Researcher: The target is a bacterial protein with a DeoR-type helix-turn-helix domain, and the binder is a nanobody.

Target: MKPSTHRMLTRIKSVYMYISEKGTVTTQELVDEFGTTPRTIQRDLNVLLYNDLVRSPSKGKWTTTNKKVRISS

Starting nanobody: EVQLVESGGGLVQPGGSLRLSCAASGFTFSRYTMGWFRQAPGQEREFVALIYHYRGLTDYSDSAKGRFTISRDNAKNTVYLQMNSLKPEDTGVYFCAAIRGYEGVDRPEYYDYWGQGTQVTVSS

Where is the site?

Modeller: Mostly on helices, spanning target residues P3 to E21 and D32 to F34, plus the loop from G35 to T37. Numbering is sequential along each chain, not by an antibody scheme. Structures and outcomes alike are computed, with nothing measured in a lab. Each nanobody mutant is built on and compared with the reference, the best design so far.

Researcher: If the binder carried D to Y at position 59, in CDR2, would binding get stronger?

Modeller: No, it is predicted to weaken. The tyrosine still rests against target H6 but loses aspartate's salt bridge to R7. Binder E103 also lets go of target T36.

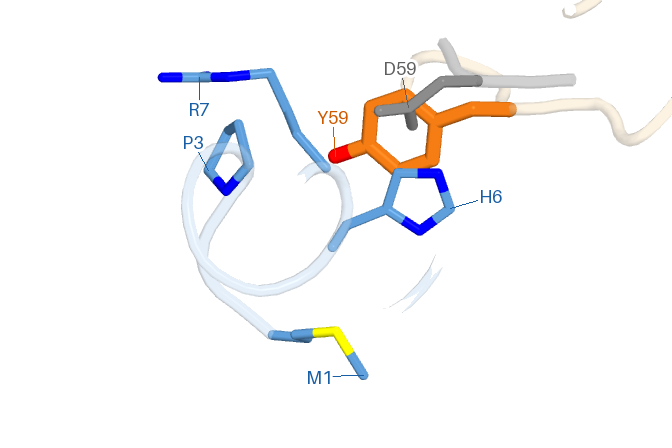
D to Y at position 59, with the old side chain gray, the new one orange, and target M1, P3, H6 and R7 blue. Each close-up shows one of several predicted models, with close polar atoms joined by dashes; the description keeps to bonds found in a majority of the models.

Researcher: Up, down or flat: how does Y to Q at position 102, in CDR3, affect binding?

Modeller: Sharply down, in the prediction. The tyrosine lies against target R11, S14 and F34 and hydrogen-bonds to S14. Glamutine leaves no reliable binding arrangement, probably because it lacks the ring's broad surface.

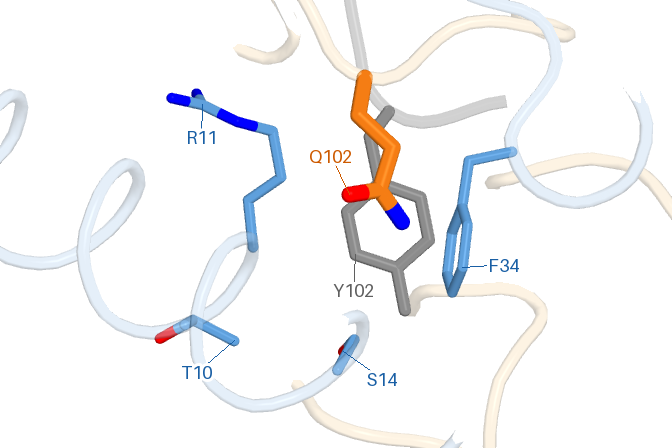
Y to Q at position 102, beside target T10, R11, S14 and F34.

Researcher: What does Y to P at position 54, in CDR2, do to the interaction?

Modeller: It loosens the modelled interaction. Tyrosine nestles among target S14, M17, Y18 and F34, hydrogen-bonding to E21 and the helix backbone. Proline keeps only the contacts with Y18 and F34.

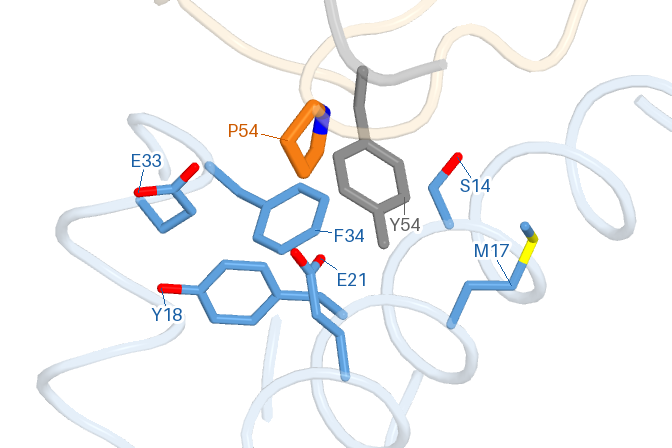
Y to P at position 54, among target S14, M17, Y18, E21 and F34.

Researcher: Would R to N at position 55, in CDR2, strengthen binding?

Modeller: No, predicted binding is far weaker, and the nanobody cannot be placed with confidence. Arginine leans on target M17, presumably through its long hydrocarbon stem, which short, polar asparagine lacks.

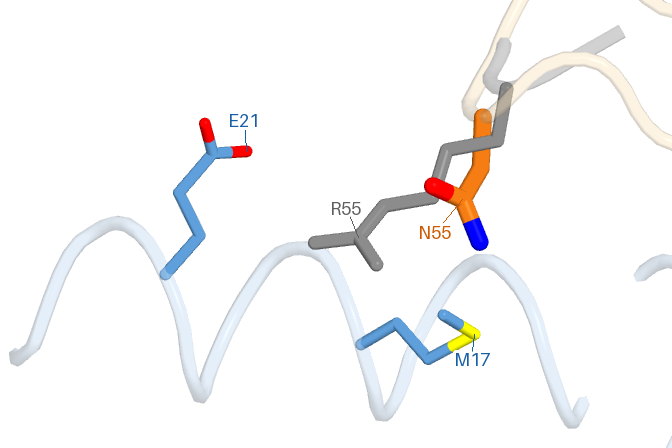
R to N at position 55, near target M17 and E21.

Researcher: Up, down or flat for Y to T at position 54?

Modeller: Far down, with no dependable complex predicted. Threonine keeps a hydroxyl but seems too short to cover target M17, Y18 and F34 or reach E21.

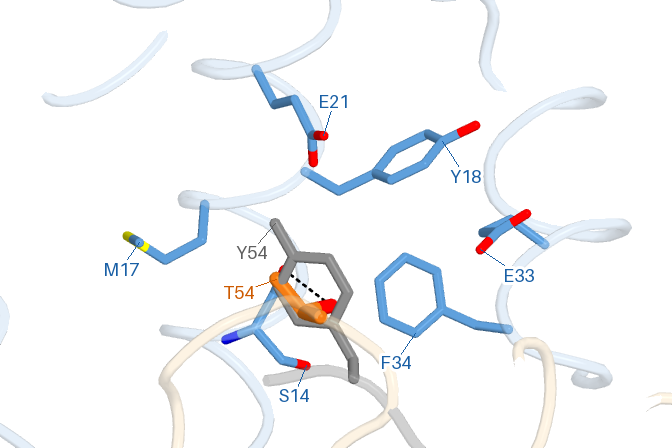
Y to T at position 54, facing target M17, Y18, E21 and F34.

Researcher: What does D to S at position 59 do?

Modeller: It greatly loosens the predicted interaction, leaving the geometry uncertain. Like tyrosine, serine has no charge to pair with target R7. It also offers H6 less surface, which may be why it fares worse.

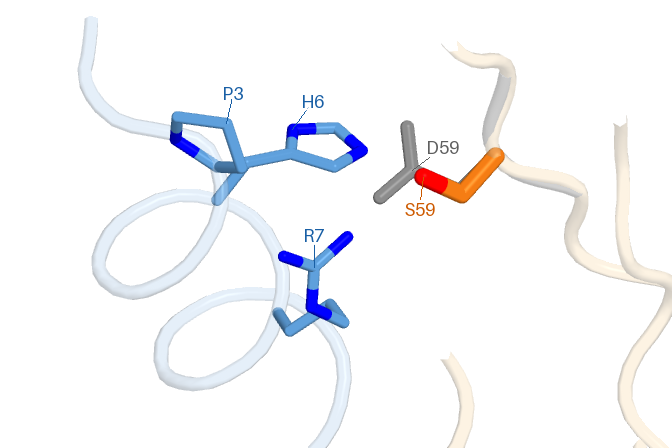
D to S at position 59, overlaid on the reference pose by target P3, H6 and R7.

Researcher: With L to K at position 57, in CDR2, would binding get stronger?

Modeller: No, it is expected to weaken greatly, and no clear docking emerges. Leucine sits against target T10. Lysine puts a positive charge beside an already basic helix, a likely mismatch.

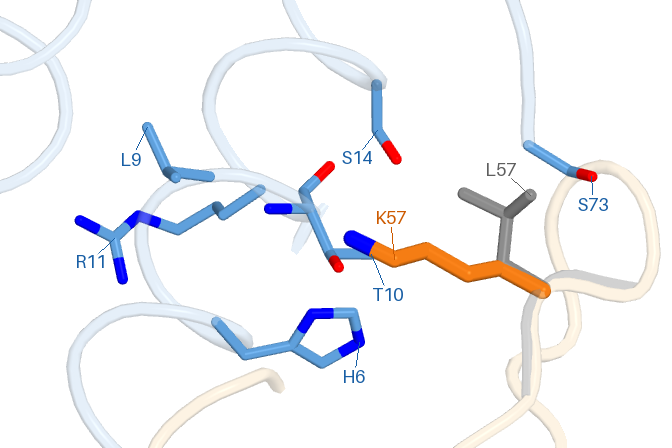
L to K at position 57, overlaid on the reference pose near target H6, T10 and R11.

Researcher: Up, down or flat for E to T at position 103 with V to W at position 105, both in CDR3?

Modeller: Steeply down, with no trustworthy placement predicted. The glutamate hydrogen-bonds to target T36, while the valine only grazes R7. Either losing the acid or adding a bulky ring could be responsible.

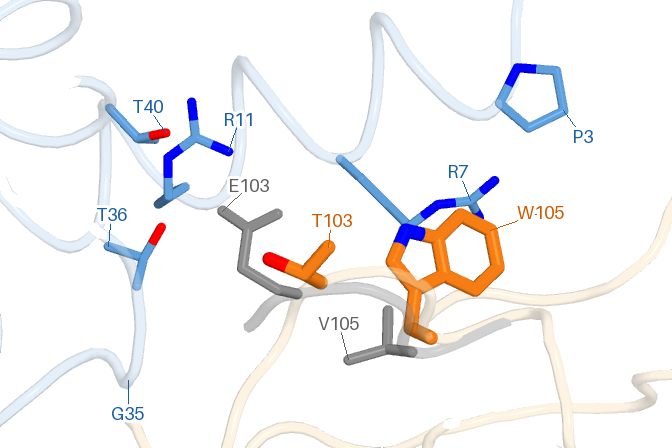
E to T at position 103 and V to W at position 105, overlaid on the reference pose near target R7, R11 and T36.

Researcher: What do Y to R at position 54 and D to G at position 59 do together?

Modeller: They loosen the computed interaction severely, and the fit is unresolved. The ring against target Y18 and F34 and the salt bridge to R7 are removed together, so neither takes sole blame.

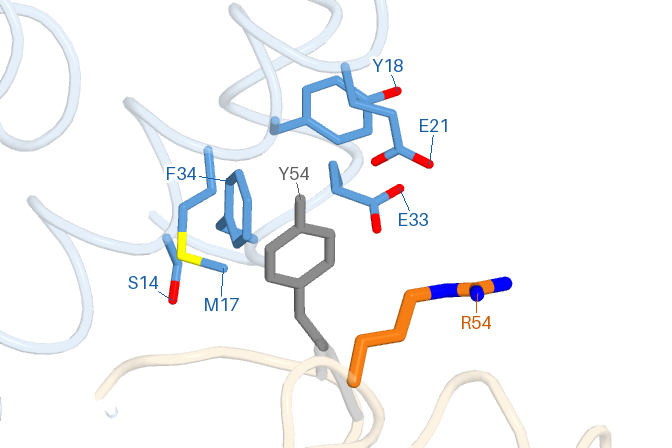
Y to R at position 54, overlaid on the reference pose by target M17, Y18, E21 and F34.

Researcher: Would Y to L at position 102 make binding stronger?

Modeller: No, it is predicted to weaken. Leucine touches target R11, F34 and T36, but the hydrogen bonds to S14 and the F34 backbone disappear. It does less harm than glutamine, suggesting that hydrophobic bulk does part of tyrosine's job.

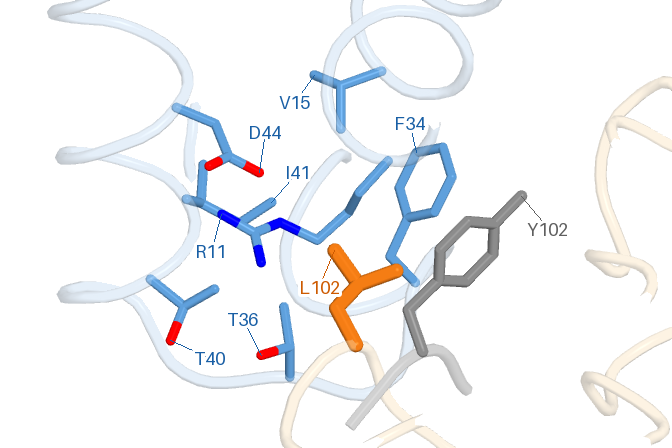
Y to L at position 102, beside target R11, F34 and T36.

Researcher: Up, down or flat for E to Y at position 103?

Modeller: Far down, with no convincing complex modelled. A large neutral ring probably cannot stand in for the carboxylate that hydrogen-bonds to target T36.

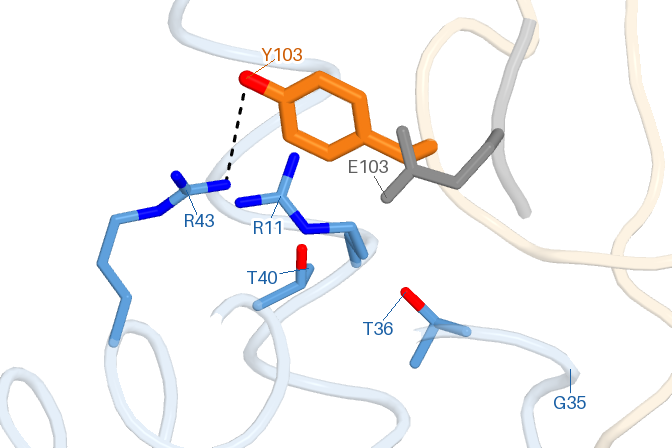
E to Y at position 103, near target R11, G35, T36 and T40.

Researcher: What does E to D at position 103 do to the interaction?

Modeller: It tightens the predicted interaction, and this mutant becomes the reference. Aspartate touches and hydrogen-bonds to target T36 just as glutamate does, so the contacts don't explain the gain. A shorter side chain may be easier to hold in place.

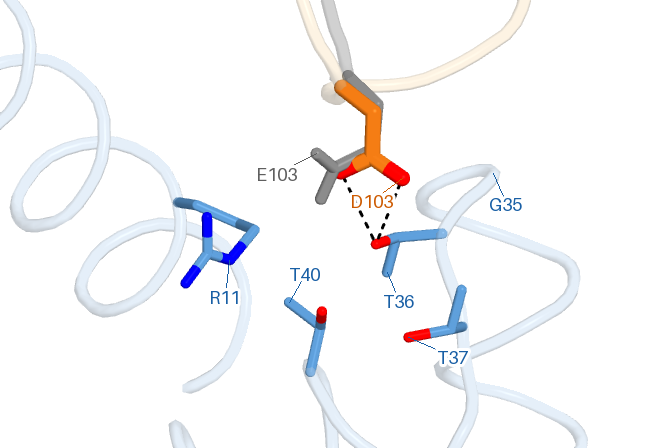
E to D at position 103, beside target G35, T36 and T37.

Researcher: Would binding strengthen with T to N at position 33, in CDR1, plus D to E at position 103?

Modeller: No, predicted binding falls steeply, with no settled arrangement. Restoring glutamate undoes the previous gain. Yet this mutant differs from the starting design only at position 33, which also implicates the asparagine. Binder T33 has no steady target contact, so it may support loop shape.

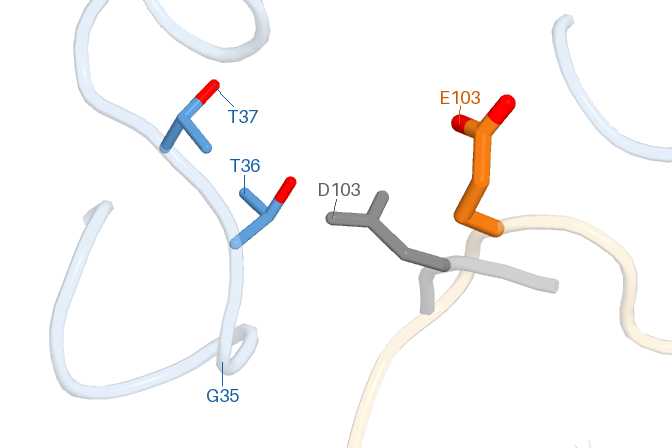
D to E at position 103, next to target G35, T36 and T37.

Researcher: Up, down or flat for I to K at position 99, in CDR3?

Modeller: About flat, as computed. Neither side chain consistently touches the target, and the reference stays.

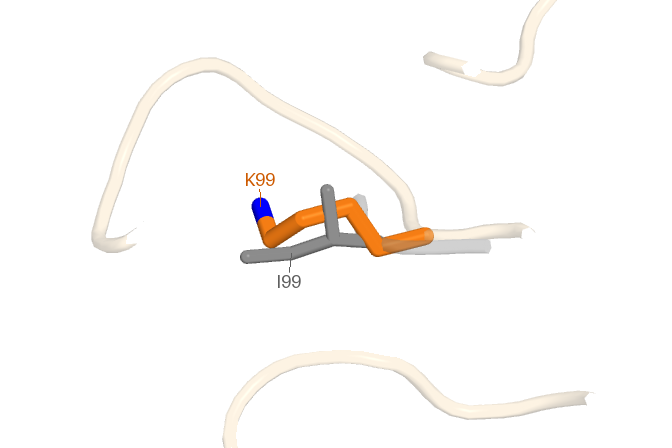
I to K at position 99, with no target residue close enough to draw.

Researcher: What does I to K at position 99 do alongside Y to E at position 110, also in CDR3?

Modeller: The pair tightens the modelled interaction, and both enter the reference. Neither position has a lasting target contact to explain it. Since the lysine alone changes little, the glutamate appears to matter, by itself or with the lysine, perhaps by steadying CDR3.

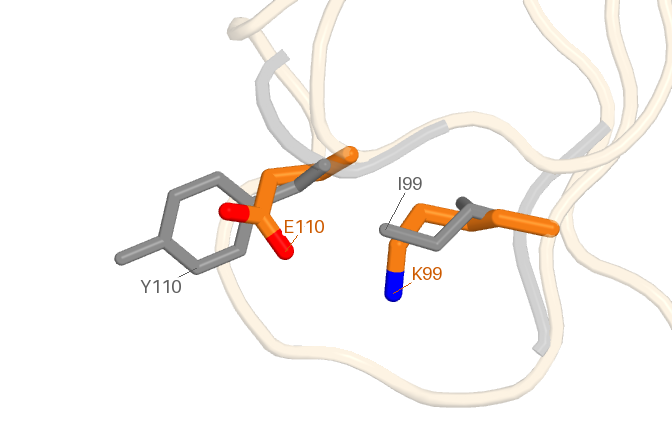
I to K at position 99 and Y to E at position 110, with no target residue near enough to show.

Researcher: If the binder carried R to L at position 55, would binding get stronger?

Modeller: Yes, it is predicted to, and leucine joins the reference. It lies against target M17 as arginine does. Given asparagine's poor showing, the methionine seems to favor a nonpolar partner, with no need for charge.

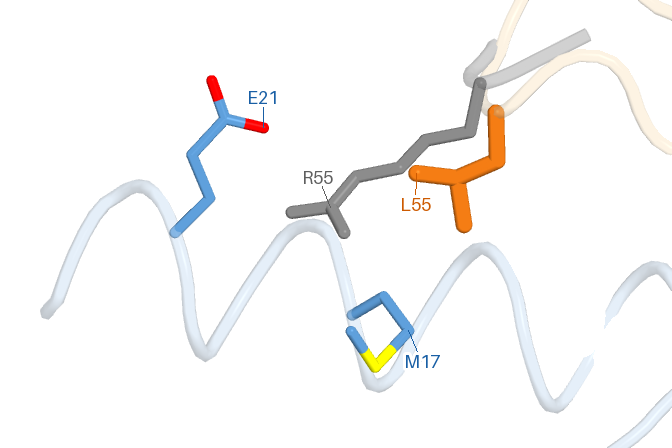
R to L at position 55, beside target M17 and E21.

Researcher: Up, down or flat for V to W at position 105 with D to Y at position 106, in CDR3?

Modeller: Sharply down in the prediction, with the placement in doubt. Aspartate's salt bridge to target R7 is removed, but tryptophan features in another poor mutant too, and neither replacement appears alone.

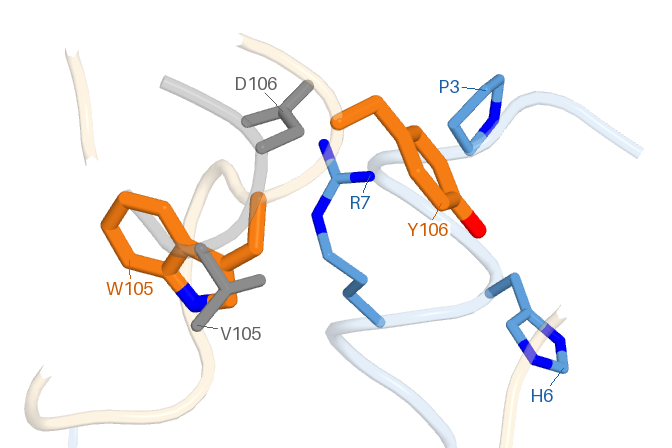
V to W at position 105 and D to Y at position 106, near target P3, H6 and R7.

Researcher: What do L to N at position 55 and L to G at position 57 do?

Modeller: They greatly loosen the predicted interaction. Asparagine still meets target M17, but glycine only brushes T10, where leucine covers T10 and K13. Binder Y102 also loses its hydrogen bond to target S14. Both replacements remove nonpolar surface, so both may contribute.

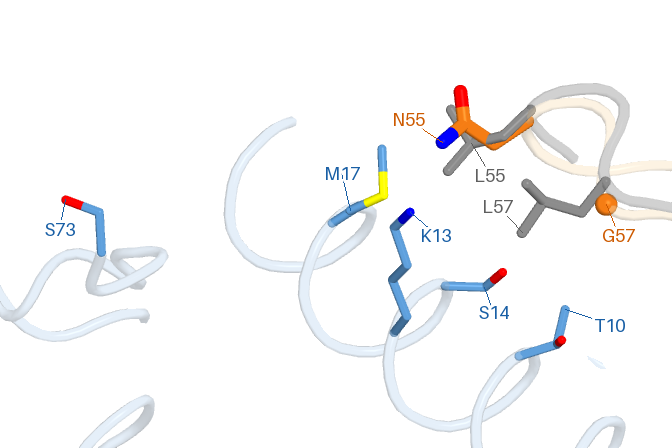
L to N at position 55 and L to G at position 57, by target T10, K13, S14 and M17.

Researcher: Which design is best overall?

Modeller: The one carrying R to L at position 55, I to K at position 99, E to D at position 103 and Y to E at position 110. It is predicted to bind far better than the start, with a confidently modelled interface.

Final nanobody: EVQLVESGGGLVQPGGSLRLSCAASGFTFSRYTMGWFRQAPGQEREFVALIYHYLGLTDYSDSAKGRFTISRDNAKNTVYLQMNSLKPEDTGVYFCAAKRGYDGVDRPEEYDYWGQGTQVTVSS

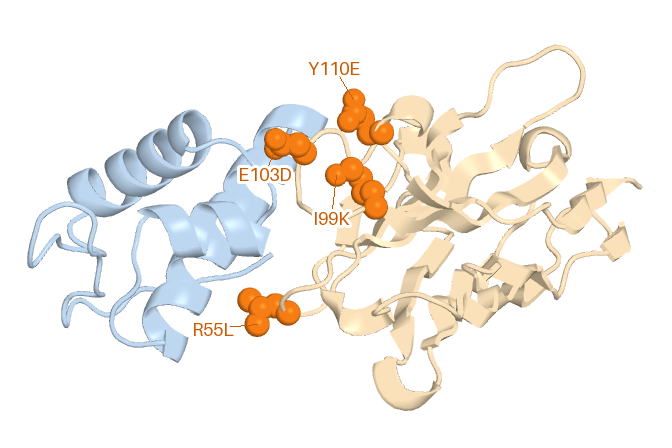
The whole final complex, with the target pale blue, the binder pale orange and side chains that differ from the start as orange spheres.

Researcher: What does this target want from a binder?

Modeller: The predictions favor tyrosines at binder positions 54 and 102, combining ring packing around target S14 and F34 with hydrogen bonds. They favor leucines at 55 and 57, against target M17, T10 and K13. They also favor aspartates at 59 and 106 to pair with target R7, and at 103 to hydrogen-bond to target T36. Binder K99 with E110 helps without steady contact. Binder R31 and H53 engage target E33, and binder Y52 meets target T10, though no mutant tests them.

The predictions argue against replacing the tyrosines at 54 and 102, removing the acids, or putting asparagine at 55 or lysine at 57. Asparagine at 33, glycine at 57 and tryptophan at 105 are also suspect, though each comes paired with another replacement.